# Side-chain preferences of a minibinder against a blue copper domain protein

The surface covered by the binder is made largely of loops, with short stretches of helix and strand, and it mixes methionine, proline and small residues with charged side chains. It belongs to a bacterial blue (type 1) copper domain-containing protein, and the sequence shown may be a single domain of it. The binder has 64 residues and lays two helices across this surface.

Target sequence: MAYKKRCVLMALVGLWAGPLFAGGDHHHEHGSESSKVGLTVADSEATATIHVNMMDSMRYEFSPEPNFKSGDVVTFVITNKGKMLHEFSIGDEKEQISHRKMMQKMPDMVHEDGNTVSLQPGESKSLTWKFTGDSEVVFACNVPGHFEAGMVHRVTLNHK

Starting binder sequence: DRKTLKKYYRILLRKYKKIKKYIKDHRENHPLSSEENYDDYERLKRYKRILKRQIKETYKELKK

This is the structural model for those sequences.
């Protein structure tokens, strides 16, 4: 019961400055940040495509079902089929916990990163990922409350 | 700060209103005899419960 102050940490929402300067560096920084479960790579490197529907019933629908090994490169084509904002984020468990905590501090912020896309109702976006390592892959929606309601899918890479 | 907390509270109330309507519409169009529909309904109820808890906690903080 002493954790009410966690909800108040959202006070940082008003401190985000707009994109007032152009991020003019178009080299190596894009898609280079690594994760325990992989990194983003160019779409031309993909050998497989998986379609992902994000549902307001707090679940992902994959077509085909994810079945990867380390080294596979997959383009995810993600569509928000619902009427709520949803996120498709790739990471291991610890990375997803950290992302979720950041989202809770800034509940009105839409955060996109090399491993994360956020979609308004009816939007489609793609994300091309090269899987590395042998950690369990967690696909999650870290919009506050959605992961906790069950919007998560876990895959083990080494079962090919 | 209080201004940010009041904004958060209003967002939670809006989300709670939307999820209540969504669950009602889902129940009318998705028979619970289906395992997939039942599981979807359970996730929706869990999200509603999470929002209700957050609303109560935020309200208590605002009254301080």

All structures and binding outcomes here are computed predictions, not measurements. Each design is made from the running best, initially the starting binder, and compared with it.

## Helix 2, from Asp40 to Tyr47

Design 1 changes aspartate 40 to glutamate, and the predicted consequence for complex formation is a loss. The binder's Asp40 hydrogen-bonds to target Ser57 and forms a salt bridge with target Arg59, lying against both. Glutamate keeps the charge, but its extra methylene may push the carboxylate out of register. The variant yields no reliable pose in which to check this.

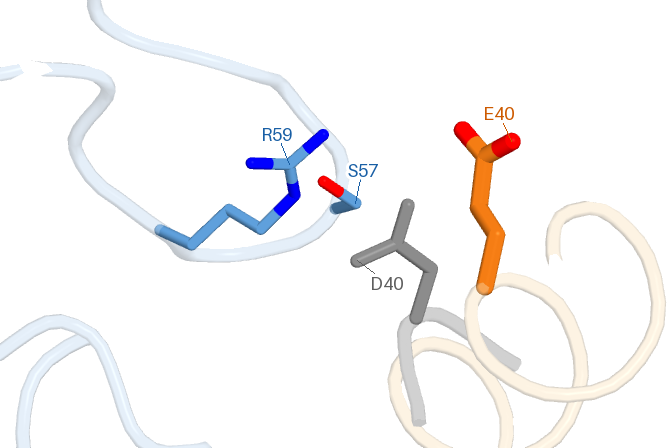
Aspartate 40 to glutamate, with the old side chain in gray, the new one in orange, and target Ser57 and Arg59 in blue. Only one of the repeated predictions is pictured each time, with dashes for its possible hydrogen bonds; the text counts only contacts that most of the models share.

In design 2, predicted affinity after changing arginine 43 to glutamine is reduced. The binder's Arg43 rests on target Ser57 and Met58, close to the like charge of target Arg59. A neutral amide should relieve that repulsion, so the long arginine may contribute more in packing than it costs in charge. The placement of glutamine is uncertain.

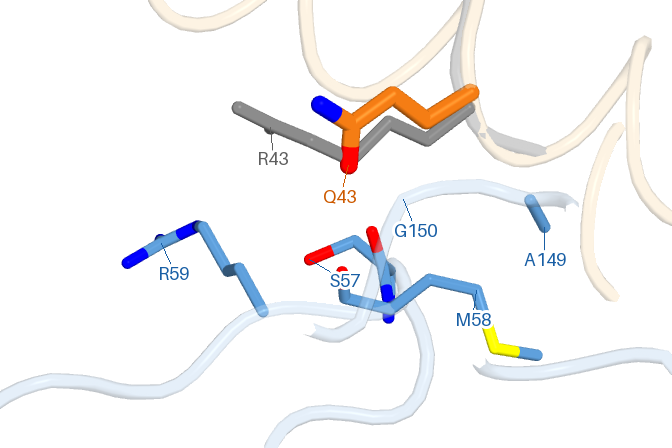
Arginine 43 to glutamine, overlaid on the earlier pose, with target Ser57, Met58 and Arg59.

Once arginine 43 is changed to tyrosine in design 3, the binder is expected to grip the target more loosely than the running best does. No dependable complex emerges, but a rigid ring seems a poor substitute for the flexible arginine beside target Ser57 and Met58.

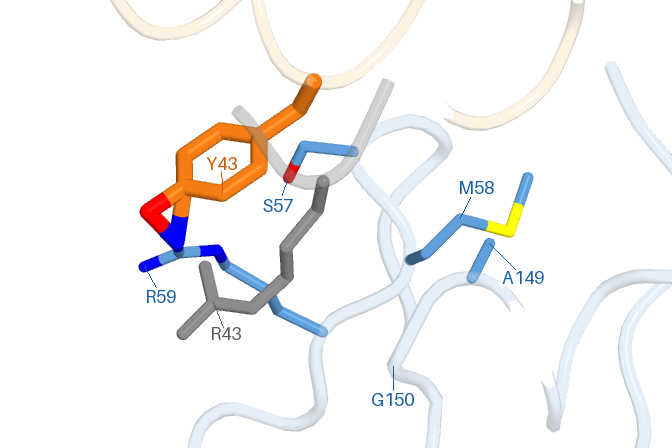
Arginine 43 to tyrosine, with target Ser57, Met58 and Arg59.

Design 4 concerns tyrosine 47 to serine, and predicted binding worsens. The binder's Tyr47 sits against target Met58, Gly145, His146 and Ala149. Serine is probably too small to span these residues, although its own contacts cannot be assigned. The starting binder remains the running best.

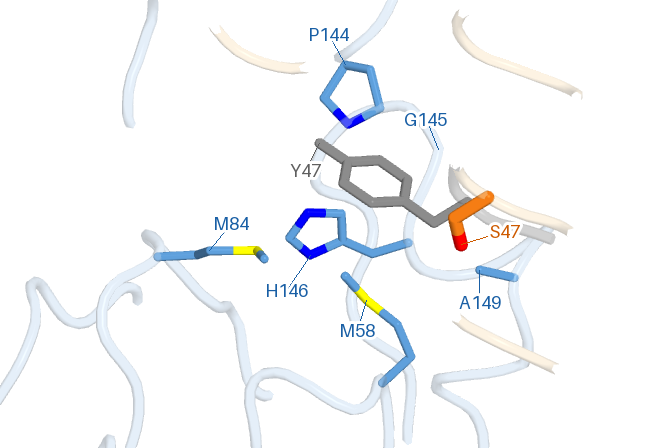
Tyrosine 47 to serine, overlaid on the earlier pose, with target Met58, Gly145, His146 and Ala149.

## Position 11 on helix 1 and position 44 on helix 2

For design 5, our model suggests that changing isoleucine 11 to tyrosine greatly enhances recognition of the target. Isoleucine only grazes target Asp108, whereas tyrosine lies against target Pro107 and Pro144. Aromatic rings pair well with proline rings, and bridging these two loops plausibly accounts for the gain. Binder Thr4 and Tyr8 also pick up target Lys105 and Gln104, respectively, while binder Arg43 leaves target Met58. This edit is carried forward.

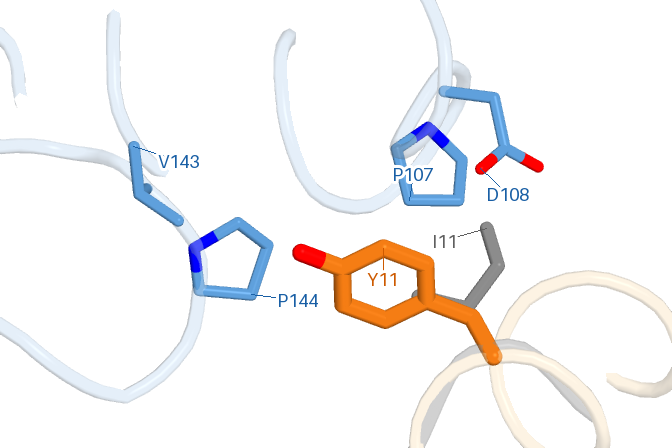
Isoleucine 11 to tyrosine, with the old binder overlaid on the new pose beside target Pro107, Asp108 and Pro144.

If tyrosine 11 is changed to valine, as in design 6, predicted binding goes down sharply. Valine still meets target Pro107 but loses Pro144, which suggests that reaching both prolines matters.

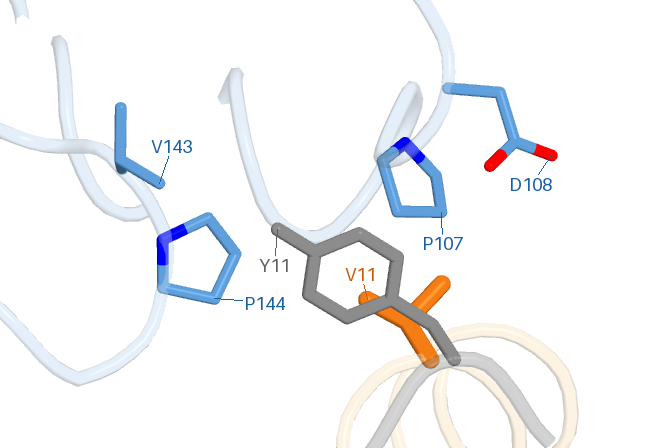
Tyrosine 11 to valine, with target Pro107 and Pro144.

Design 7 changes leucine 44 to methionine, with a large predicted loss in complex formation. In the running best, leucine only brushes target Asp56, Ser57 and Met84, whereas methionine settles against Ser57. Binder Tyr22 gives up its hydrogen bond and packing with target Asp56 for a hydrogen bond to the backbone of target Lys83, and binder Arg43 no longer rests on target Arg59. The cost may therefore lie in disturbed neighboring contacts.

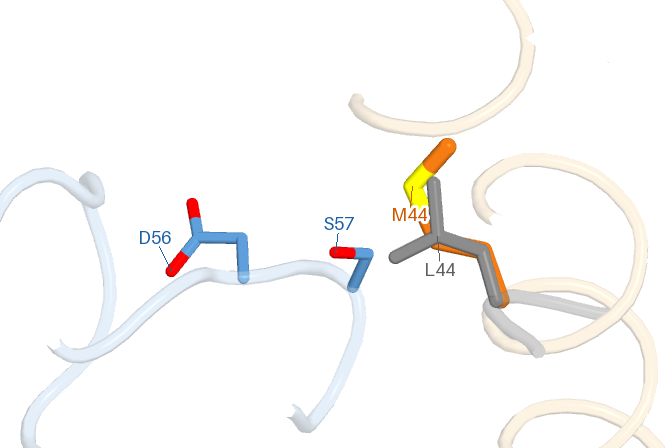
Leucine 44 to methionine, with the old binder overlaid on the new pose beside target Asp56 and Ser57.

In design 8, computed affinity after changing tyrosine 11 to leucine is greatly reduced. Leucine contacts target Pro107 and Asp108 but, like isoleucine and valine, misses Pro144. Binder Thr4 loses target Lys105, and binder Tyr8 loses target Gln104 and Pro144. New packing of binder Glu36 against target Arg59, and of binder Arg43 against target Met58, apparently does not compensate. The running best keeps Tyr11 and Leu44.

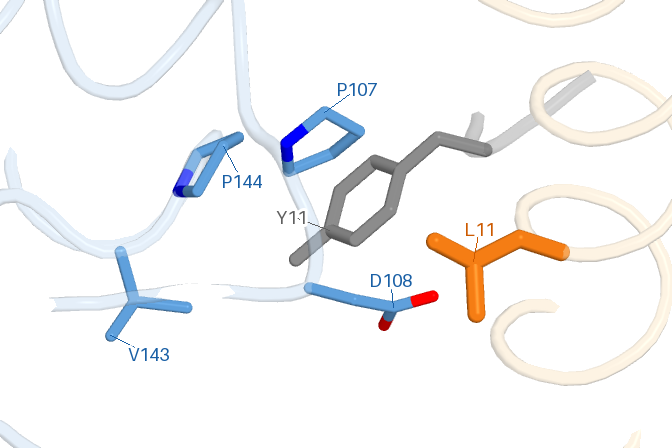
Tyrosine 11 to leucine, with target Pro107, Asp108 and Pro144.

## Along the face of helix 2

Once isoleucine 50 is changed to valine in design 9, the binder is predicted to hold the target more tightly than the running best does. Valine keeps the contacts with target Glu148 and Ala149 and adds Gly145. Glycine leaves its backbone exposed, and the smaller side chain may allow a closer fit there. This design becomes the running best.

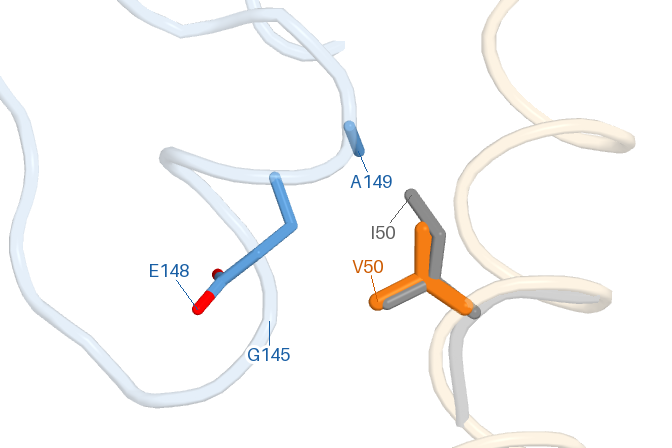
Isoleucine 50 to valine, with target Gly145, Glu148 and Ala149.

Design 10 concerns tyrosine 47 to phenylalanine, and predicted binding holds. Both rings contact target Met58, Met84, Gly145, His146 and Ala149, but phenylalanine lacks the hydrogen bond to His146. The ring thus appears to matter more than the hydroxyl. The running best retains tyrosine.

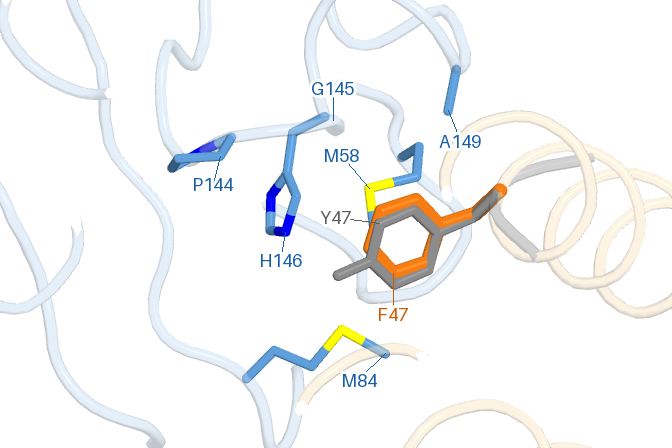
Tyrosine 47 to phenylalanine, with the old binder overlaid on the new pose beside target Met58, Met84 and His146.

Design 11 combines glutamate 36 to lysine with glutamine 54 to phenylalanine, and our model suggests that the pair enhances recognition. Binder Glu36 forms a salt bridge with target Arg59 but lies near the like charge of target Glu61. Lysine has neither interaction and only skims Arg59. At binder position 54, glutamine scarcely reaches target Gly145 and Glu148, whereas phenylalanine rests against Glu148. Binder Val50 meanwhile loses target Ala149. Neither edit can be credited separately, and both are carried forward.

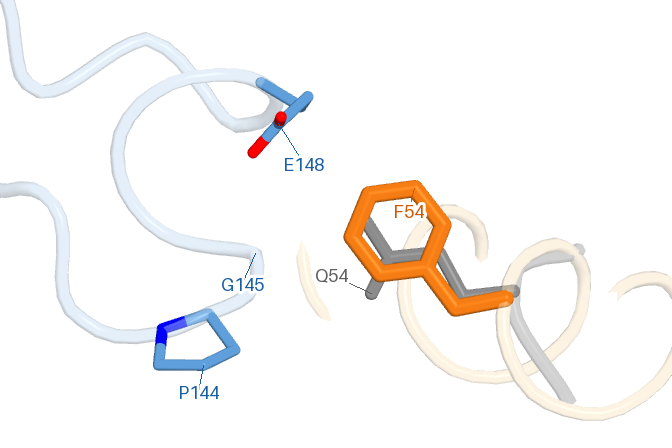
Glutamine 54 to phenylalanine, with target Pro144, Gly145 and Glu148.

If arginine 43 is changed to glutamate, as in design 12, modelled binding falls steeply. Arginine here lies against target Ser57 and Arg59. Glutamate keeps only Ser57 and forms no salt bridge with Arg59, despite its complementary charge. Taken with the glutamine and tyrosine variants, this suggests that the reach and shape of arginine outweigh simple charge matching.

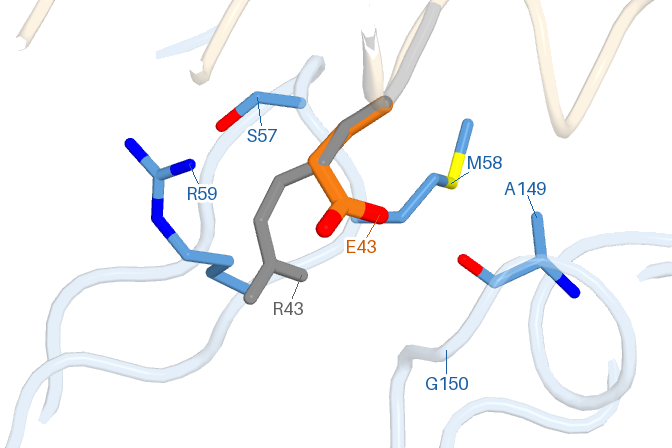
Arginine 43 to glutamate, with target Ser57, Met58 and Arg59.

## The binder's amino terminus and position 22

Design 13 changes aspartate 1 to serine and tyrosine 22 to leucine, with no appreciable predicted difference in complex formation. Neither residue at position 1 makes a lasting target contact. Tyrosine hydrogen-bonds to target Asp56 and lies against Asp56 and Met84, while leucine lies against target Lys83 and Met84. Binder Lys18 gains a hydrogen bond to the Lys83 backbone, and binder Leu44 and Val50 gain packing with target Asp56 and Ala149, respectively. These additions may offset what is lost. Neither edit is kept.

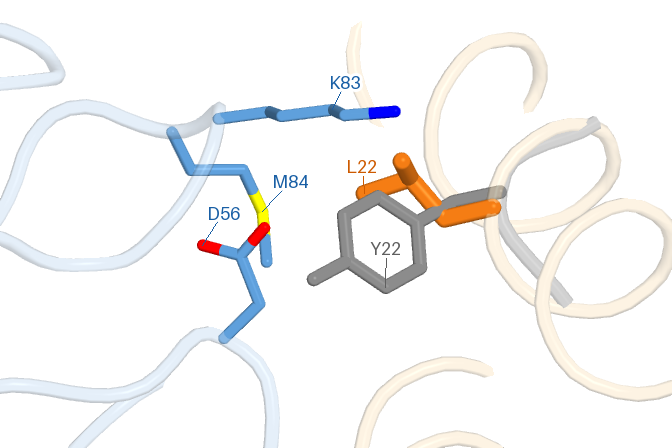
Tyrosine 22 to leucine, with the old binder overlaid on the new pose beside target Asp56, Lys83 and Met84.

## The middle of helix 2

In design 14, predicted affinity after changing tyrosine 47 to arginine is greatly reduced. The tyrosine occupies a largely nonpolar site formed by target Met58, Met84, Gly145, His146 and Ala149, where burying a charge would probably be costly. The variant cannot be placed with confidence.

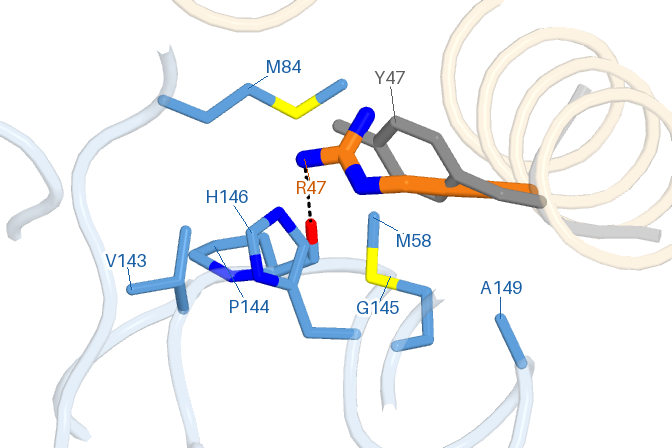
Tyrosine 47 to arginine, with target Met58, Met84, His146 and Ala149.

Once leucine 44 is changed to methionine and tyrosine 47 to glutamine in design 15, the binder is expected to grip far more loosely than the running best does. The pair alters the lightly contacting leucine and removes the ring from between the target's methionines. Earlier designs make either edit a plausible cause, and there is no trustworthy pose to help apportion the loss.

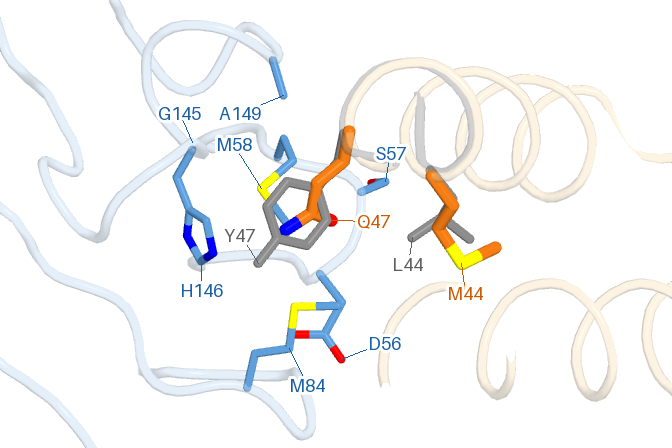
Tyrosine 47 to glutamine and leucine 44 to methionine, overlaid on the earlier pose, with target Ser57, Met58, Met84 and His146.

Design 16 concerns arginine 46 to lysine, and predicted binding holds. Both side chains rest on target Ala149, but only arginine hydrogen-bonds to its backbone. That bond may be dispensable, or offset by new packing of binder Tyr22 against target Lys83. The running best keeps arginine.

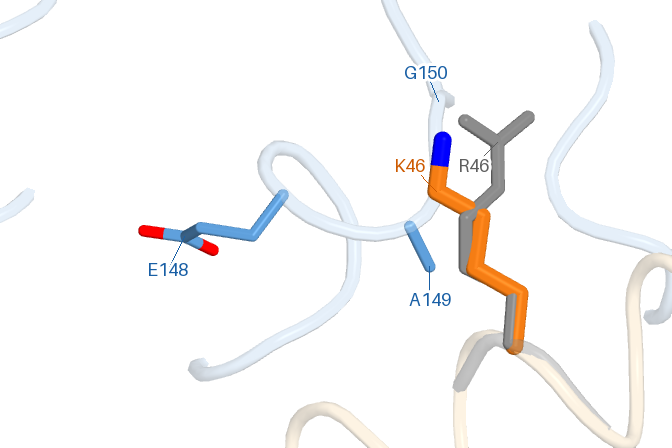
Arginine 46 to lysine, with target Glu148, Ala149 and Gly150.

## The whole interface

The best design overall is design 11, which is predicted to bind far better than the starting binder and has a confidently modelled interface. It carries isoleucine 11 to tyrosine, glutamate 36 to lysine, isoleucine 50 to valine and glutamine 54 to phenylalanine.

Final binder sequence: DRKTLKKYYRYLLRKYKKIKKYIKDHRENHPLSSEKNYDDYERLKRYKRVLKRFIKETYKELKK

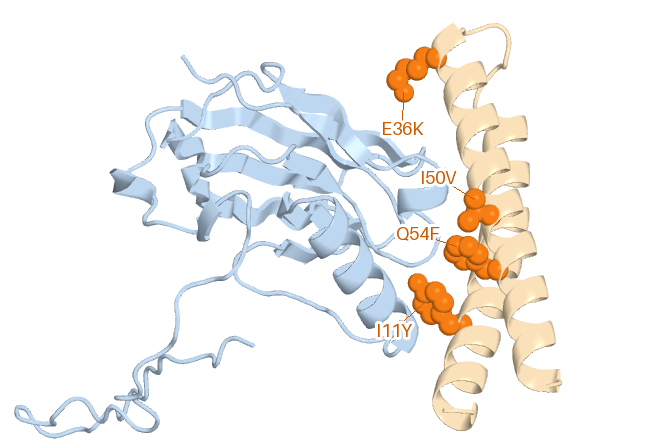
The final complex, with the target in pale blue, the binder in pale orange, and side chains that differ from the start as orange spheres.

The predictions favor an aromatic anchor on each binder helix: tyrosine at position 11, spanning target Pro107 and Pro144, and tyrosine or phenylalanine at position 47, against target Met58, Met84 and His146. Beside target Ser57 and Arg59, they favor aspartate at binder position 40 and arginine at 43, with leucine at 44. Valine is preferred to isoleucine at 50, and lysine 36 with phenylalanine 54 is favored as a pair. Positions 1, 22 and 46 tolerate the edits tried.

The predictions argue against aliphatic residues at 11, nonaromatic polar or charged residues at 47, a longer acid at 40 and methionine at 44. They also disfavor replacing the binder's Arg43 merely because a like charge lies nearby.